Student: The target is an Hpt domain-containing protein from Sphingobacteriaceae: MSTENEIIIDLTYLRDVASDNTEFMIEMIDIFLAQTPGYVEQLTTAVDQKDWSKMAELSHKIKPTMSFMGVESAKNTLGEIETKSRNQEDYEGIVAEFDKMKETFKMIFIKLEEKKIELIALG

The starting nanobody, numbered sequentially along its chain, is: AVQLQASGGGFVQPGGSLRLSCAASGFTFRRSAMGWFRQAPGKEREFVSYIGRRGFPTYYEDSVKGRFTISRDNSKNTVYLQMNSLRAEDTATYYCAAGDPFDLSTDEEDYDYWGQGTQVTVSS

Folding the sequences together gives this model.
Amino acid sequence: MSTENEIIIDLTYLRDVASDNTEFMIEMIDIFLAQTPGYVEQLTTAVDQKDWSKMAELSHKIKPTMSFMGVESAKNTLGEIETKSRNQEDYEGIVAEFDKMKETFKMIFIKLEEKKIELIALG
Amino acid sequence: AVQLQASGGGFVQPGGSLRLSCAASGFTFRRSAMGWFRQAPGKEREFVSYIGRRGFPTYYEDSVKGRFTISRDNSKNTVYLQMNSLRAEDTATYYCAAGDPFDLSTDEEDYDYWGQGTQVTVSS
Repeated sequence: MSTENEIIIDLTYLRDVASDNTEFMIEMIDIFLAQTPGYVEQLTTAVDQKDWSKMAELSHKIKPTMSFMGVESAKNTLGEIETKSRNQEDYEGIVAEFDKMKETFKMIFIKLEEKKIELIALG
Repeated sequence: AVQLQASGGGFVQPGGSLRLSCAASGFTFRRSAMGWFRQAPGKEREFVSYIGRRGFPTYYEDSVKGRFTISRDNSKNTVYLQMNSLRAEDTATYYCAAGDPFDLSTDEEDYDYWGQGTQVTVSS
């Protein structure tokens, strides 16, 4: 389904850490939206260059952010890319999973903007 | 190059106090999450406390809660650990660690950069 897209972002952890402070939650969403495109661009470059070391490093760096923001699919994909990159195996699988993850981010960004508007309304 | 320089350790009697400092350079400190960990001789490194980039949220391992206070001064690029009512079991090398704003975690693997540590010895 798509709204229909079955991309689920679960902000439970963010909410728990924030102790329901909406200003903190909005701030963390803003930081995510501001920095994630740059990380995706850097990882794209590393994947295109078949740079195993940078793929592993960037995947490791980005993964806690996905875990924090409740993007389970991206967390799992980055974990797989990190492992495969450290073992220097399955480059084709890395490319496929990364391309899928990039499409997922388009939807996540939309949903996070919507959630931010909701949080601002709450107040 | 990222550097985290911990200081302020020393010898203190049980019940005493120490204030640890960790001066940071080479990254945008005001945007970082910071943590303190410790490692006693022969033991694994364990979580002590973390603090968010604005000075909150804060979180403490149960055995130090109420005795230790983490704080930060973003104008000085420094995180602190005020340790009161020190006990012999607090004897350890104390390490500061830094991560992205999202690295508010008790798991040492989630922190990107580490200081060299400062020794705290609580002994009569």

Tutor: Every structure and every effect on binding here comes from a computational prediction, not a measurement.

Student: What does the replacement D112E do to the nanobody?

Tutor: Predicted binding is about unchanged, so the starting design remains the current lead. Asp112 in CDR3 forms a salt bridge with target Lys61. The longer glutamate loses it, as does binder Asp100, which suggests these bridges contribute little here.

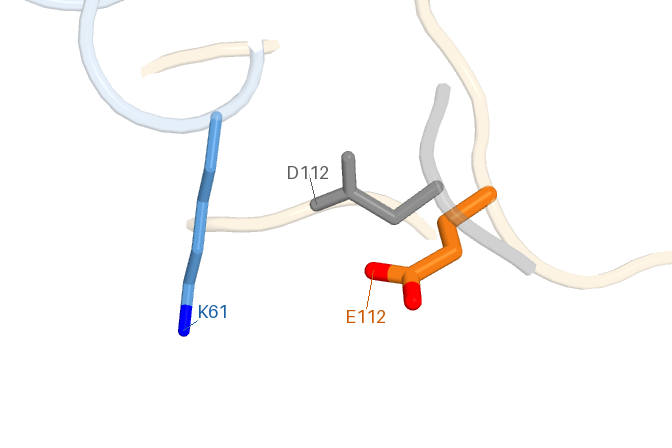
D112E is shown near target Lys61, with the old side chain gray, the new one orange and the target blue. Throughout, dashed lines are the polar contacts of just the one model drawn; a bond that most other predictions lack is treated as absent in the text.

Student: How about R54V with F56I, in CDR2?

Tutor: Computed binding goes down sharply. In the lead, Arg54 pairs with target Glu27, and Phe56 rests against target Phe24. The mutant cannot be placed reliably on the target, and the loss cannot be assigned to either replacement.

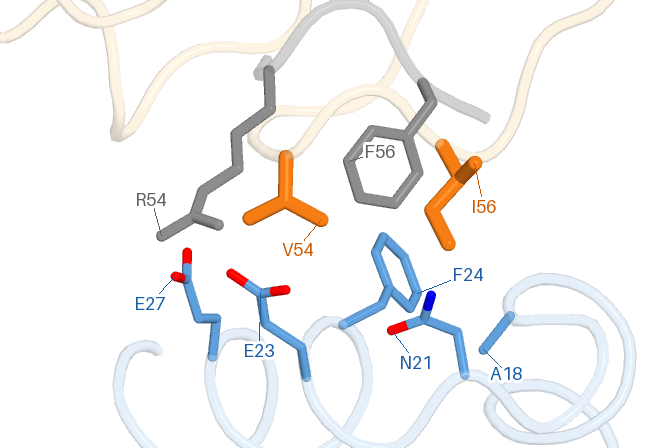
R54V and F56I are shown with target Ala18, Asn21, Glu23, Phe24 and Glu27.

Student: And R54E alone?

Tutor: Predicted binding is greatly reduced, again without a trustworthy bound structure. A negative charge replaces the positive partner of target Glu27, so repulsion is a plausible cause.

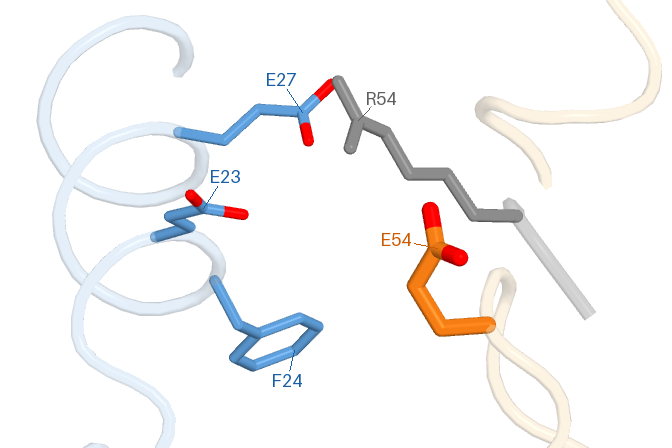
R54E is shown with target Glu23, Phe24 and Glu27.

Student: What happens with R31N, in CDR1?

Tutor: Predicted binding is improved, making this mutant the current lead. Arg31 has no stable contact, whereas the shorter, neutral asparagine settles against target Ile31. Binder Arg53 also reaches target Met28, Asp100 gains a hydrogen bond to target Gln35, and Asp103 meets target Pro64. Some contacts disappear, including the Asp100 bridge to target Lys61, so the benefit may reflect a broader adjustment of the fit.

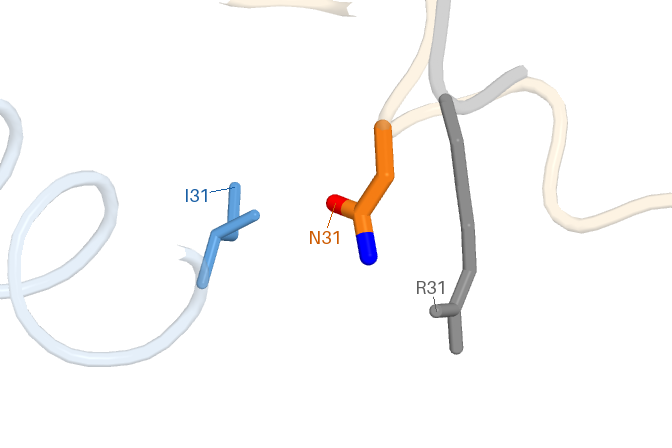
R31N is shown with target Ile31.

Student: What about R53W?

Tutor: Computed binding goes down. Tryptophan keeps Arg53's packing against target Glu27, Met28 and Ile31 and adds Phe24, but gives up the Glu27 salt bridge. The contacts just gained by binder Asn31, Asp100 and Asp103 also vanish while others form, so the bulky ring may shift neighboring loops.

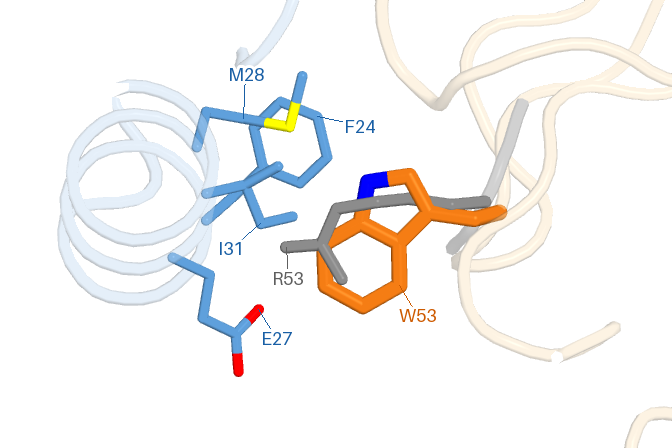
R53W is shown with target Phe24, Glu27, Met28 and Ile31.

Student: How does F56Y fare?

Tutor: Computed binding goes up, and F56Y joins R31N in the current lead. Tyrosine preserves the aromatic contact with target Phe24 and extends to Ala18. Its hydroxyl probably adds useful reach without sacrificing the ring.

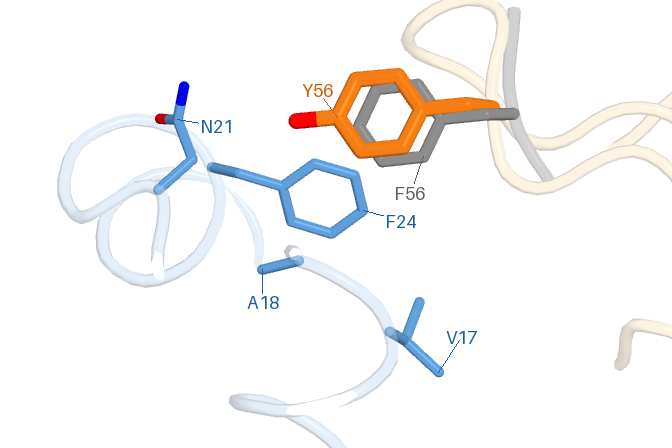
F56Y is shown with target Val17, Ala18, Asn21 and Phe24.

Student: And R54V together with D100T?

Tutor: Predicted binding is reduced. Valine still touches target Phe24 but lacks the salt bridges Arg54 now makes to target Glu23 and Glu27. Threonine only grazes target Gln35 and Tyr39, where Asp100 makes hydrogen bonds. Either loss could matter, and a new bridge from binder Arg30 to target Glu27 apparently does not compensate.

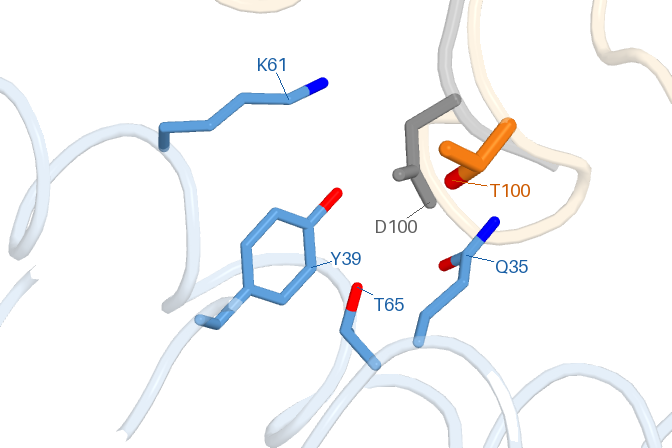
D100T is shown with target Gln35, Tyr39, Lys61 and Thr65.

Student: What do D100S and D112K do together?

Tutor: They bring computed binding down. Serine loses the hydrogen bonds to target Gln35 and Tyr39, while Lys112 puts a like charge near target Lys61 in place of a salt bridge. Binder Leu104 picks up target Tyr13 and Val17, suggesting that CDR3 shifts. The two replacements' effects cannot be separated.

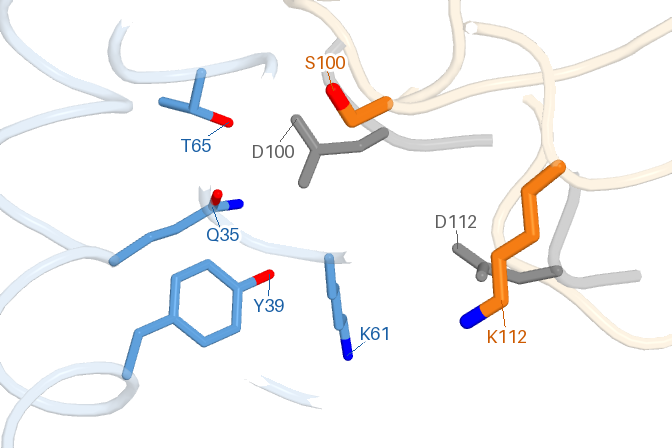
D100S and D112K are shown with target Gln35, Tyr39, Lys61 and Thr65.

Student: What is the outcome for R54F?

Tutor: Predicted binding is greatly reduced. Phenylalanine cannot reproduce arginine's salt bridges to target Glu23 and Glu27, which may be the cost in this lead. The complex is too uncertain to say where the ring sits.

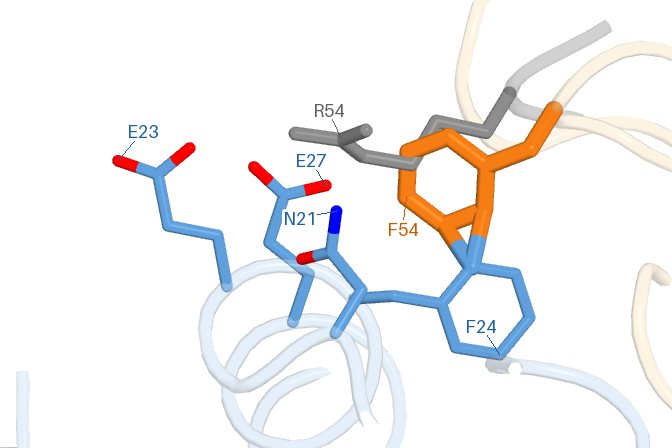
R54F is shown with target Asn21, Glu23, Phe24 and Glu27.

Student: And Y56V?

Tutor: Computed binding goes down. Tyr56 lies against target Ala18 and Phe24, but valine hardly reaches Phe24, and binder Pro57 loses target Val17. A short, branched side chain seems too small for this patch.

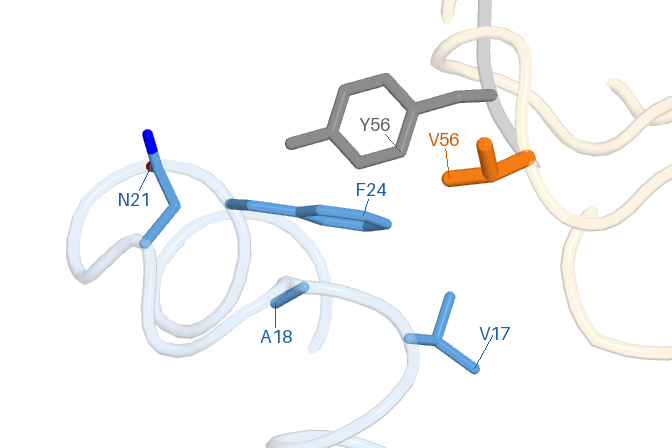
Y56V is shown with target Val17, Ala18, Asn21 and Phe24.

Student: How about R54K?

Tutor: This mutant has reduced predicted binding. Lysine retains the contact with target Phe24 and the bridge to Glu27, but misses Glu23. Arginine's broad charged group may span those acids better. Binder Asn31 and Asp103 also lose their contacts.

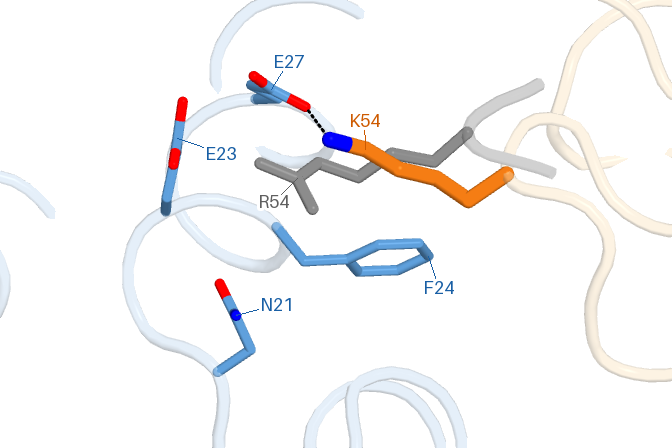
R54K is shown with target Asn21, Glu23, Phe24 and Glu27.

Student: What follows from R53A with P57S?

Tutor: Computed binding goes far down. Alanine loses all of Arg53's contacts with target Glu27, Met28 and Ile31, and serine only brushes target Val17, where proline packs. Leaving this surface uncovered is a likely cause, though each replacement's share is unknown.

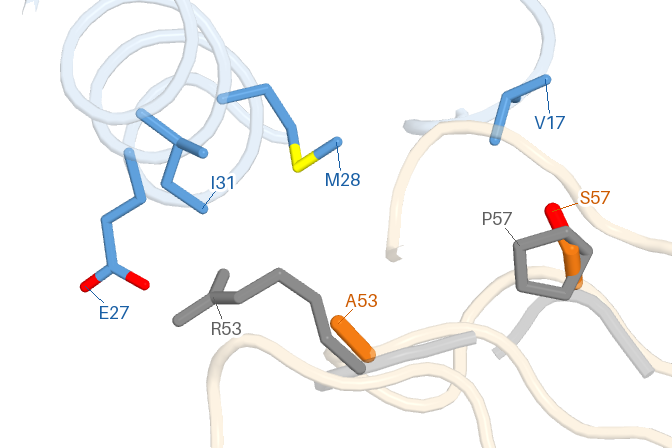
R53A and P57S are shown with target Val17, Glu27, Met28 and Ile31.

Student: What if N31R restores the original arginine?

Tutor: Predicted binding is reduced, so Asn31 stays. Both side chains touch target Ile31 here, so that contact alone does not explain the preference. With arginine, binder Asp103 again lacks its contact with target Pro64, hinting at an indirect effect on CDR3.

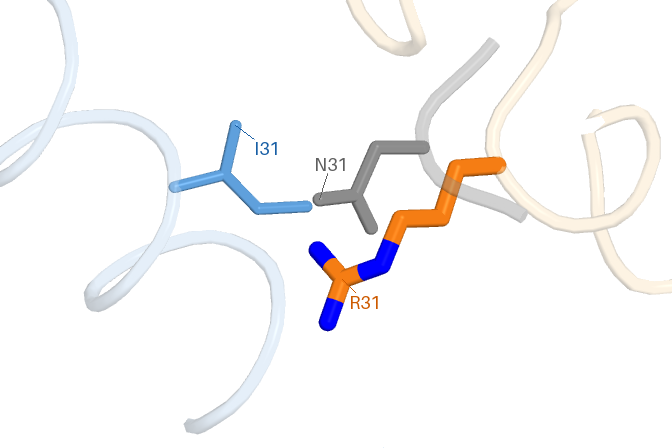
N31R is shown with target Ile31.

Student: And R53F together with R54F?

Tutor: Predicted binding is improved, and both enter the current lead. The arginines' salt bridges are gone, but Phe53 covers target Phe24, Glu27, Met28 and Ile31, while Phe54 lies along target Asn21, Glu23, Phe24 and Glu27. Binder Pro101 also gains target Met28 and Ile31.

R54F alone sharply reduces predicted binding in the same background, so its effect depends on position 53. Perhaps the adjacent rings form a continuous nonpolar surface that outweighs the lost charge pairs. What R53F would do alone is unknown.

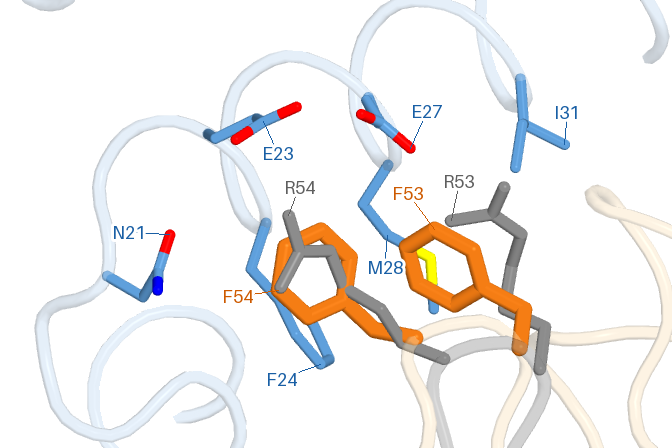
R53F and R54F are shown with target Asn21, Glu23, Phe24, Glu27, Met28 and Ile31.

Student: What about P101N with D103N?

Tutor: Computed binding goes down. Asn101 keeps target Met28 but loses Ile31, while Asn103 still touches target Pro64. Binder Asp100 loses its hydrogen bonds to target Gln35 and Tyr39. Proline's rigidity may help position the loop, although removing the charge at 103 could also contribute.

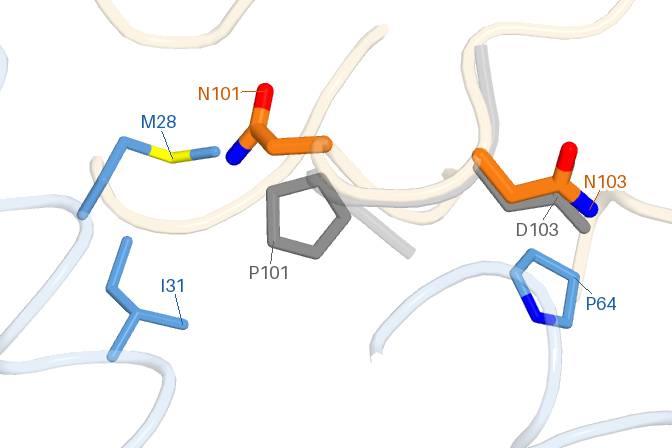
P101N and D103N are shown with target Met28, Ile31 and Pro64.

Student: And G99A?

Tutor: Predicted binding is essentially unchanged, and the current lead keeps glycine. Neither residue at this CDR3 position makes a lasting target contact, so the added methyl group seems merely tolerated.

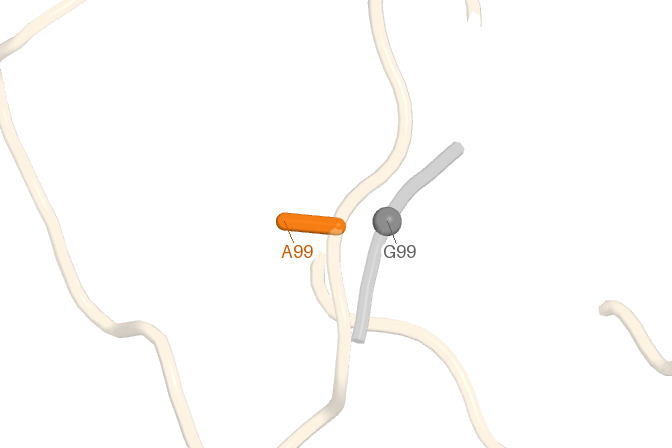
G99A is shown with no target residue close enough to draw.

Student: Which design is best overall?

Tutor: The one carrying R31N, R53F, R54F and F56Y. Its predicted binding is greatly improved over the start, and its interface is modelled with confidence: AVQLQASGGGFVQPGGSLRLSCAASGFTFRNSAMGWFRQAPGKEREFVSYIGFFGYPTYYEDSVKGRFTISRDNSKNTVYLQMNSLRAEDTATYYCAAGDPFDLSTDEEDYDYWGQGTQVTVSS

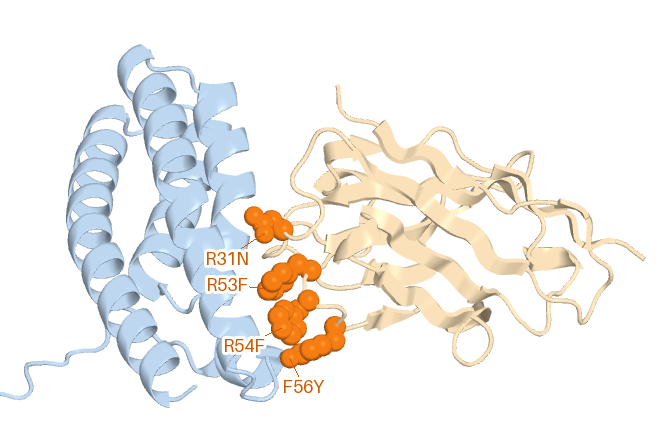
The final complex is shown with the target pale blue, the binder pale orange and the side chains that differ from the start as orange spheres.

Student: So what does this target want from a binder?

Tutor: The predictions favor aromatic coverage of its helical surface. In CDR2, that means Phe53 and Phe54 together around target Phe24 and Glu27. Tyr56 adds a ring against target Phe24 and a hydrogen bond to the backbone of target Ala18, while Pro57 covers target Val17.

In CDR3, Pro101 and Phe102 share target Met28 and Ile31, and Phe102 extends to target Phe32, Gln35, Thr65, Phe68 and Met69. It looks like a central anchor, though no mutant tests it.

Around this core, the predictions favor polar residues: Asn31 beside target Ile31, Asp100 bonding to target Gln35 and Tyr39, and Asp103 against target Pro64. Binder Arg30 and Asp112 form salt bridges with target Glu27 and Lys61 respectively, although the latter bridge appears dispensable.

They disfavor arginine at 31, valine at 56, tryptophan at 53 beside Arg54, and the paired replacements that shrink 53 and 57 or disrupt Asp100's hydrogen bonds. While Arg53 is present, every mutant replacing Arg54 has reduced predicted binding, so these neighbors are best chosen as a pair.